Reading side-chain changes in a minibinder for a bacterial plasmid stabilization protein

The target was a bacterial plasmid stabilization protein, or possibly one domain of it, with this sequence: MKSVPIMAYRVDLTERAARDLTRLYQTINAADSTLARAWFNGLETVILSLDEHPARGAAVPEDDTLRQLLHGRKGHRYRIIYAIDETNRVVTVLHIRHGSRDAFMPDEPA

The binder began as a 76-residue helical miniprotein: MTQAILDIYRFQARLAIRRLRRFGKAKVAELLGDLVRKAFTALRIGGFDDDNPDDVRAARDFVARLKSAADEILSQ

Modelled complex:
């Protein structure tokens, strides 16, 4: 075994992100729908993948210190919003949000 | 509610296990134990029903799986 994990990041969820995932699981009825369960499992796989190359995510339009990845198609598009601590090599997932609500729309002053 | 909460805690257990090479066996087993305790707190807040056999089965299976994973990690 070697110390290859120098490039791997620790991936953590905030309590808020865990609650977001729980609500989403319930909203799509993943307990009782095979398709919804598979979709949700895909979302979890994307989150797990943040341990490698987390900088691949796009900057969050609302806050360019944060990154995001998108998961889903056909009306079930969700944003995985996270921060990267390069010094400690930690990715912290902060929110899971529906992407169509505020995706790519900056706040505009009156 | 119970199944959603337990699925998210199972997912967090998968995150903890991926840290094994960086953090070592004892720390990862400790994290799994902490996750069981946190999951039970979340279940009580989320309306876990001691009289619902599906809830009881799901919670028992969750504990058994995490305990088995921790024991396997420590035995390596």
């Amino acid at each position: 075994m070697k110390s290859v994990p120098i490039m791997a990041y620790r991936v953590d969820l905030t309590e808020r992100a865990a609650r977001d995932l729980t609500r989403l699981y319930q909203t799509i009825n993943a307990a009782d729908s095979t398709l919804a369960r598979a979709w949700f499992n895909g979302l979890e796989t994307v989150i797990l993948s943040l341990d490698e190359h987390p900088a691949r995510g796009a900057a969050v339009p609302e806050d360019d210190t944060l990154r995001q990845l998108l998961h889903g198609r056909k009306g079930h598009r969700y944003r995985i919003i996270y921060a990267i601590d390069e010094t400690n090599r930690v990715v912290t997932v902060l929110h899971i949000r529906h992407g169509s609500r505020d995706a790519f729309m900056p706040d505009e002053p009156a | 509610m119970t199944q959603a909460i337990l699925d998210i805690y199972r997912f967090q257990a998968r995150l903890a296990i991926r840290r094994l090479r960086r953090f070592g066996k004892a720390k990862v087993a400790e994290l799994l134990g902490d996750l069981v305790r946190k999951a039970f707190t979340a279940l009580r807040i989320g309306g876990f029903d001691d009289d619902n056999p599906d809830d009881v089965r799901a919670a028992r299976d969750f504990v058994a799986r995490l305990k088995s994973a921790a024991d396997e990690i420590l035995s390596q």

The site combined a hydrophobic patch (target V11, L13, A18, L21, F40, I47 and L48) with polar neighbors, including R10, Y25, E44 and D51. The binder's first helix lay across it. All structures and outcomes here were computed, and no affinity was measured. Each step was compared with the parent sequence, meaning the best design up to that point.

The first step was Y9R, and the variant's affinity was estimated to be lower than the parent's. Binder Y9, in the first helix, had only grazed target E15. Arginine might seem a natural partner for glutamate, but the variant could not be placed confidently on the target. The contacts did not explain the loss, and Y9 stayed.

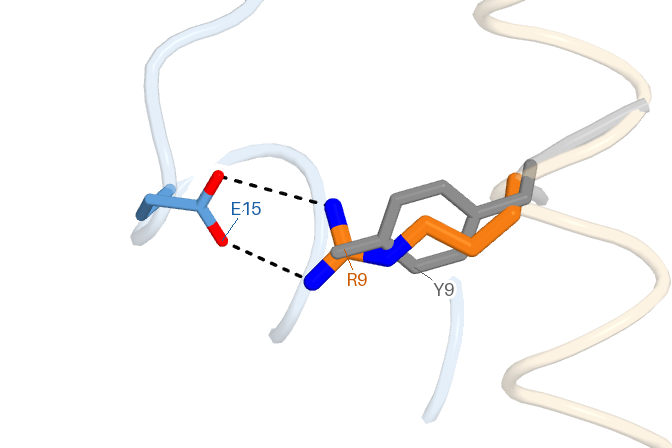
Y9R is shown near target E15, with the old side chain gray, the new one orange and target residues blue, as in all the close-ups. The close-ups each come from a single predicted structure, whose polar contacts are dashed; only those that persist from model to model count as bonds in the text.

Once Q3R and R19Y were made together, the binder was predicted to grip more tightly. Near the binder's N-terminus, Q3 had brushed target Y25 and A31, whereas R3 formed a salt bridge with D32. In the first helix, R19 had made a salt bridge with target D12 and a hydrogen bond to the V11 backbone, but sat close to the positive R10. Y19 gave up those bonds and kept the packing against R10. Relief of charge repulsion may have helped, as may the new salt bridge. Both replacements entered the parent sequence.

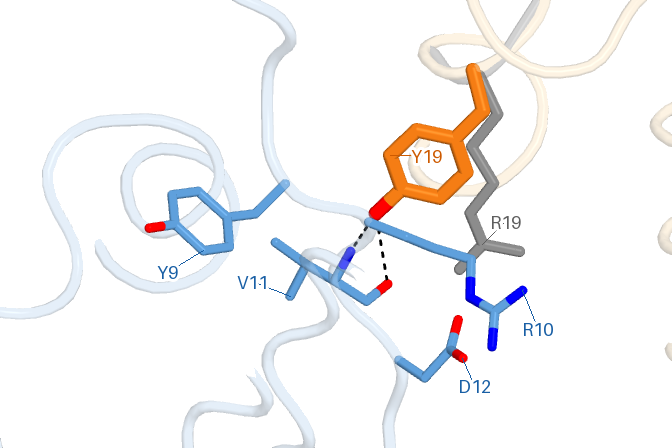
R19Y is shown with target Y9, R10, V11 and D12.

With K38R and G47V put into the binder, predicted affinity fell sharply. K38, in the second helix, had scarcely reached target E15, and the loop residue G47 had no stable contact. The variant had no reliable binding geometry. Valine might have strained a loop that needed glycine's flexibility, but the contacts offered no explanation, and the pair was dropped.

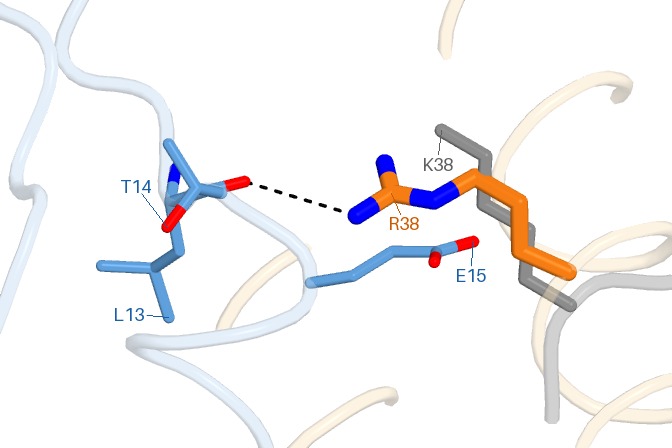
K38R is shown beside target L13, T14 and E15.

F11V greatly weakened modelled binding. Binder F11 had rested against target L13, E44, I47 and L48, in the middle of the site, and no dependable complex emerged with valine. Although hydrophobic, valine was probably too small to fill the space occupied by the ring.

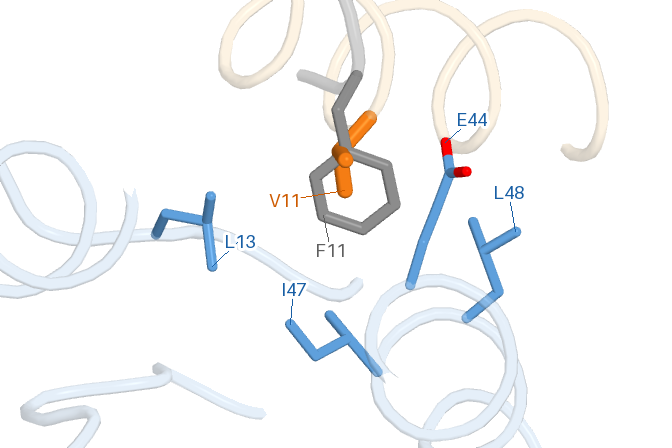
F11V is shown among target L13, E44, I47 and L48.

The predicted consequence of M1L with I8L was much weaker binding. The binder's terminal M1 had lain against target Q26, while I8 nestled among A18, L21, T22 and F40. The variant's position on the target was uncertain. Leucine branches differently from isoleucine and might have fitted this pocket poorly, though the paired test could not assign blame.

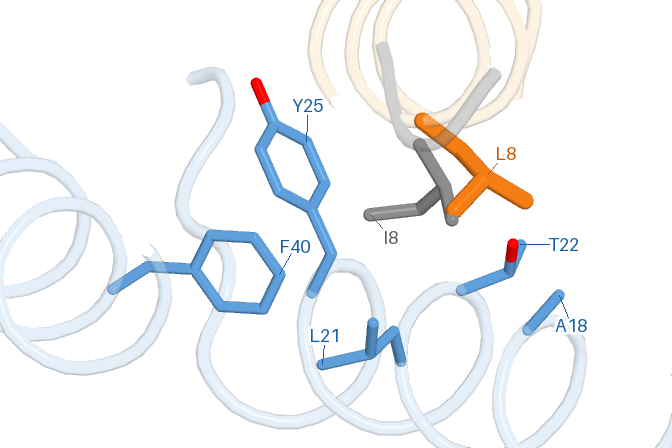
I8L is shown with target A18, L21, T22, Y25 and F40.

Introducing Q12I gave far looser binding in the prediction. Binder Q12, in the first helix, had leaned on target L13, and isoleucine yielded no trustworthy arrangement. A hydrophobic neighbor was evidently not enough reason to add a hydrophobic side chain, perhaps because the position needed glutamine's length and flexibility.

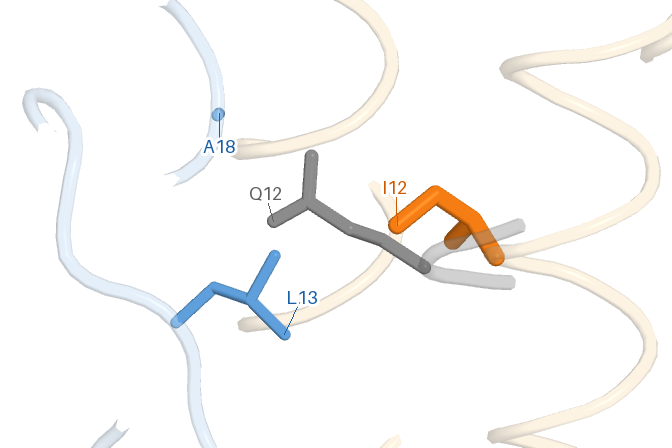
Q12I is shown next to target L13 and A18.

The variant carrying D7E and F11T had an estimated affinity far below the parent's. Binder D7, in the first helix, had packed against target Y25 and hydrogen-bonded to it. Now the binder sat differently: E7 had no persistent partner, and T11 touched T22 instead of the patch around L13, I47 and L48. Losing the ring plausibly removed an anchor. The parent sequence was kept.

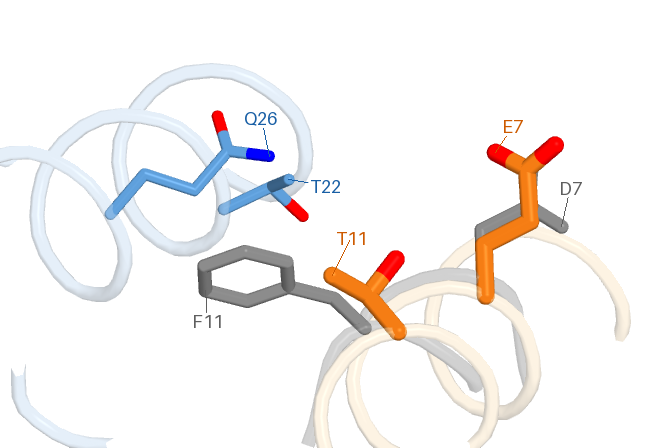
F11T and D7E are shown with target T22 and Q26, with the old binder laid onto the new pose.

Once D7E was made alone, the binder was expected to hold the target more tightly. E7 still packed against target Y25, but lost the hydrogen bond and came near the like-charged E44, so the contacts did not account for the gain. The result did point to F11T as the cause of the preceding loss. D7E joined the parent sequence.

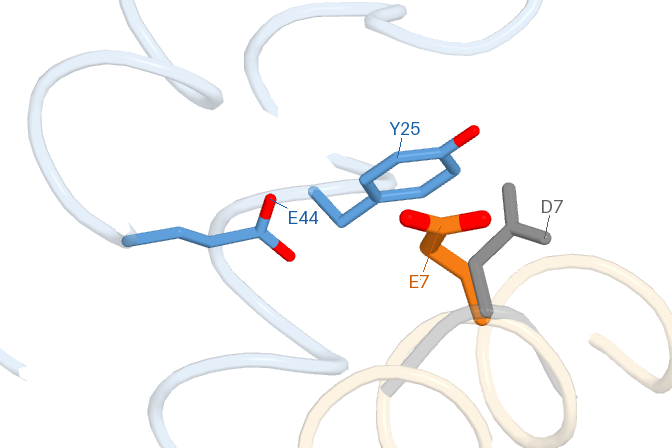
D7E is shown with target Y25 and E44.

When Q12D went into the binder, computed affinity dropped steeply. Glutamine's contact with target L13 gave way to a complex that could not be modelled with confidence. Aspartate is charged and isoleucine hydrophobic, but both are shorter than glutamine and less favorable in a helix, which might explain why both fared badly.

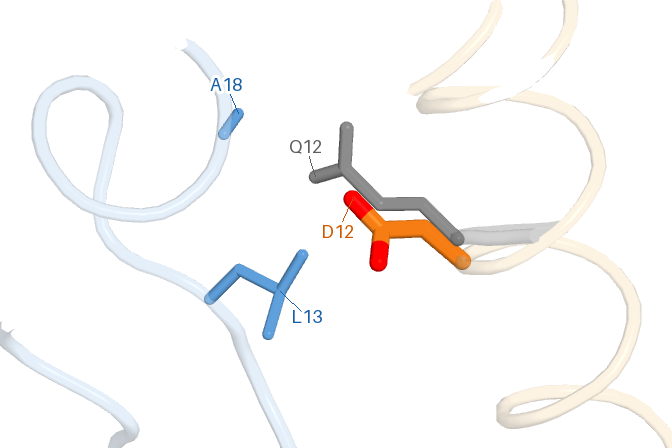
Q12D is shown near target L13 and A18, with the variant laid onto the earlier design's pose.

L15V markedly weakened predicted binding. Binder L15, a helical turn beyond F11, had packed against target V11, L13 and L48. Valine still reached V11 and L48 but missed L13, suggesting that leucine's extra length was needed to cover the patch. L15 stayed.

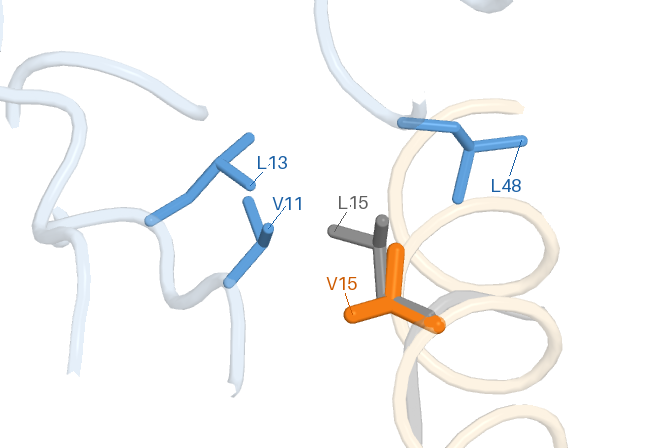
L15V is shown against target V11, L13 and L48.

The computed consequence of E7D with I73V was weaker binding. Binder D7 regained its hydrogen bond to target Y25 and lost the close approach to E44, while position 73, in the third helix, made no lasting target contact with either side chain. The loss agreed with the earlier preference for glutamate, although I73V may have contributed. Neither was kept.

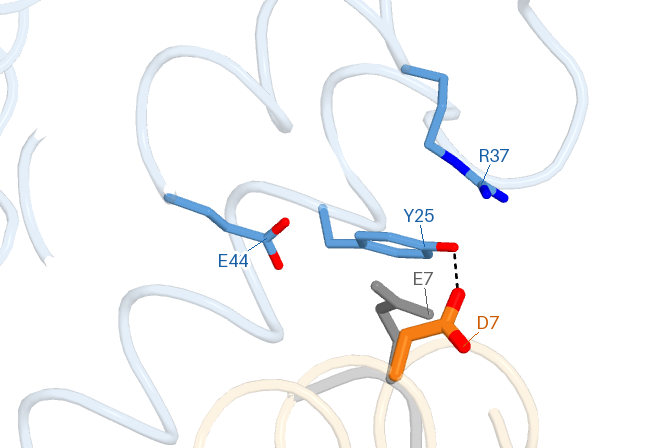
E7D is shown with target Y25, R37 and E44.

Introducing F11N led to much looser modelled binding. In this parent, binder F11 touched target L13, L21, E44, I47 and L48, and asparagine left no convincing placement. As with valine and threonine, a smaller side chain seemed unable to stand in for the ring.

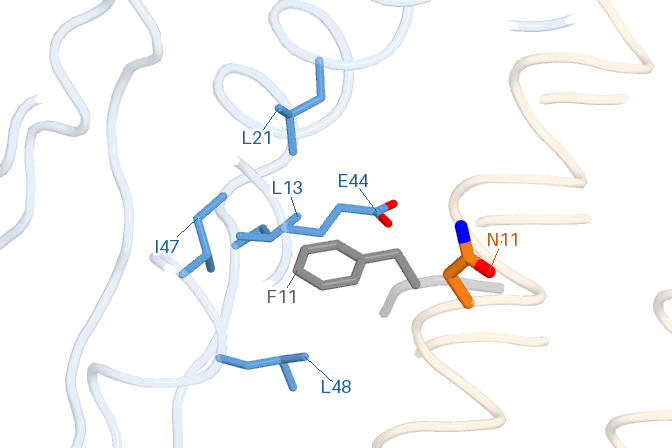
F11N is shown among target L13, L21, E44, I47 and L48, with the variant laid onto the earlier design's pose.

The I8N variant's affinity was estimated to be far lower than the parent's. Binder N8 touched target A18 and hydrogen-bonded to its backbone, but lost isoleucine's contacts with L21, T22 and F40. The new bond apparently could not repay the lost hydrophobic packing.

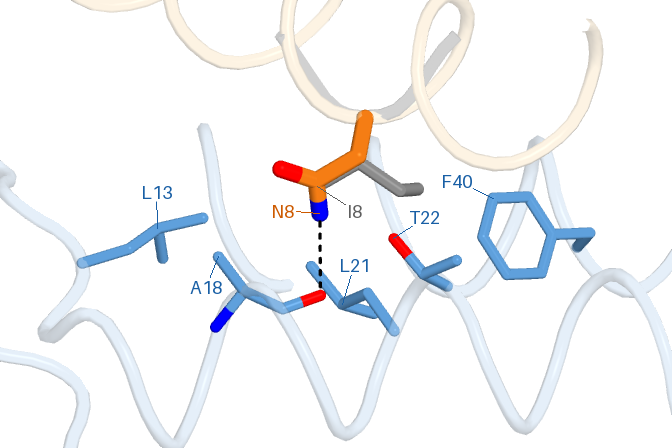
I8N is shown with target L13, A18, L21, T22 and F40.

Once I8S was made, the binder was predicted to grip much more loosely. Serine also bonded to the backbone of target A18, but retained none of isoleucine's packing, while binder A4 picked up contact with T22. Like the asparagine result, this suggested a pocket that needed filling with a well-fitted nonpolar group. I8 stayed.

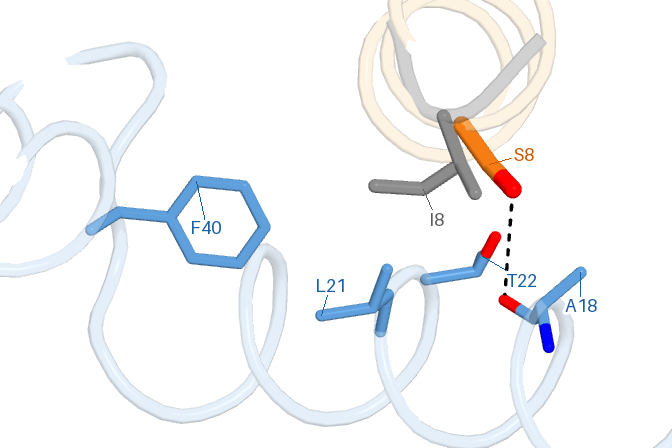
I8S is shown with target A18, L21, T22 and F40.

With M1L and R18I in the binder, expected affinity fell heavily. L1 preserved methionine's contact with target Q26. In the first helix, however, R18's salt bridge to D51 was exchanged for a glancing contact between I18 and L48. Binder R14 also lost its salt bridge to E44 and settled against L48. The lost charge pairs were a plausible cause, but M1L was never tested alone, and both replacements were discarded.

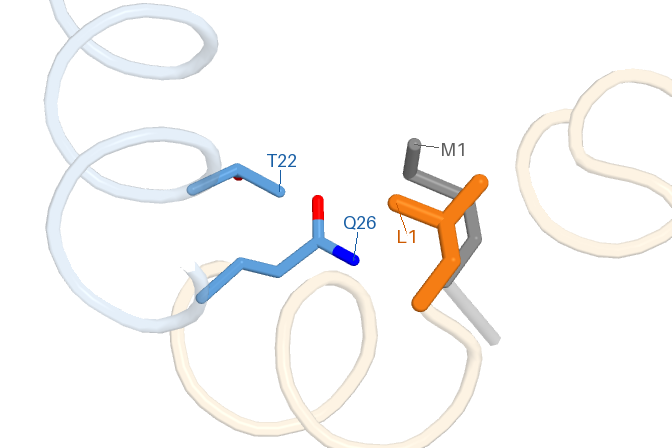
M1L is shown near target T22 and Q26.

F23N greatly strengthened predicted binding. Late in the first helix, binder F23 had been resting on target M7 in this parent. N23 instead packed against I6 and hydrogen-bonded to the backbone of M7 and A8. An amide can pair with a loop's exposed backbone in a way a phenyl ring cannot, which probably helped. Elsewhere, binder R18 gained a hydrogen bond to the L48 backbone, Y19 packed against target Y9, and binder D71 formed a salt bridge with R10. Binder E7 also no longer sat close to E44. F23N was kept.

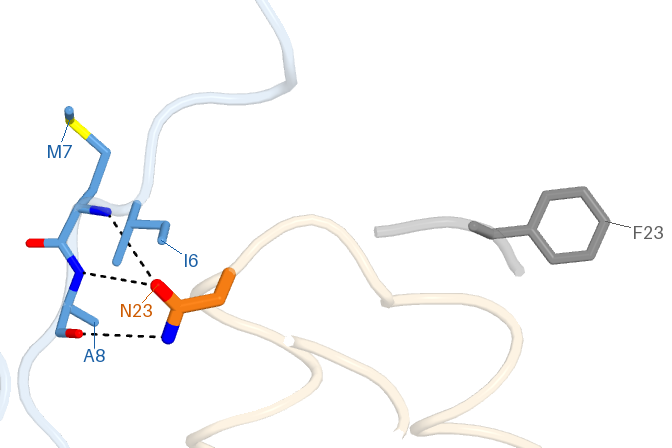
F23N is shown with target I6, M7 and A8, with the old binder laid onto the new pose.

The best design overall therefore carried Q3R, D7E, R19Y and F23N. It had a confidently modelled interface and was predicted to bind far better than the starting design. Its sequence was: MTRAILEIYRFQARLAIRYLRRNGKAKVAELLGDLVRKAFTALRIGGFDDDNPDDVRAARDFVARLKSAADEILSQ

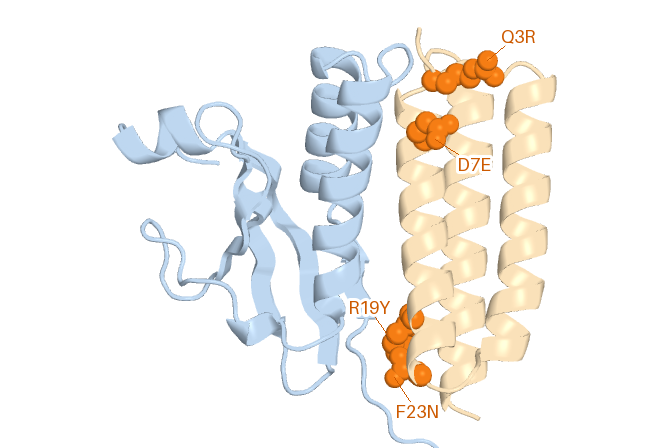
The whole final complex is shown with the target pale blue, the binder pale orange and side chains that differ from the start as orange spheres.

For this target, the predictions favored a helix anchored by well-fitted hydrophobic side chains: binder I8 against target A18, L21, T22 and F40, the F11 ring against L13, I47 and L48, and L15 spanning V11, L13 and L48. Smaller or polar side chains tried at these positions fared badly, even when they gained a hydrogen bond. Glutamine was preferred to isoleucine or aspartate at binder position 12, and glutamate to aspartate at position 7.

Around that core, the favored design paired binder R14, R18 and R22 with the target's acidic E44, D51 and E52, and met target R10 with neutral Y19 and acidic D71, though these contributions were not isolated. At binder position 23, the predictions favored a small amide able to bond to the target's N-terminal loop. They argued against shrinking the anchors, giving up the salt bridges, or assuming that residues with little target contact were free to change.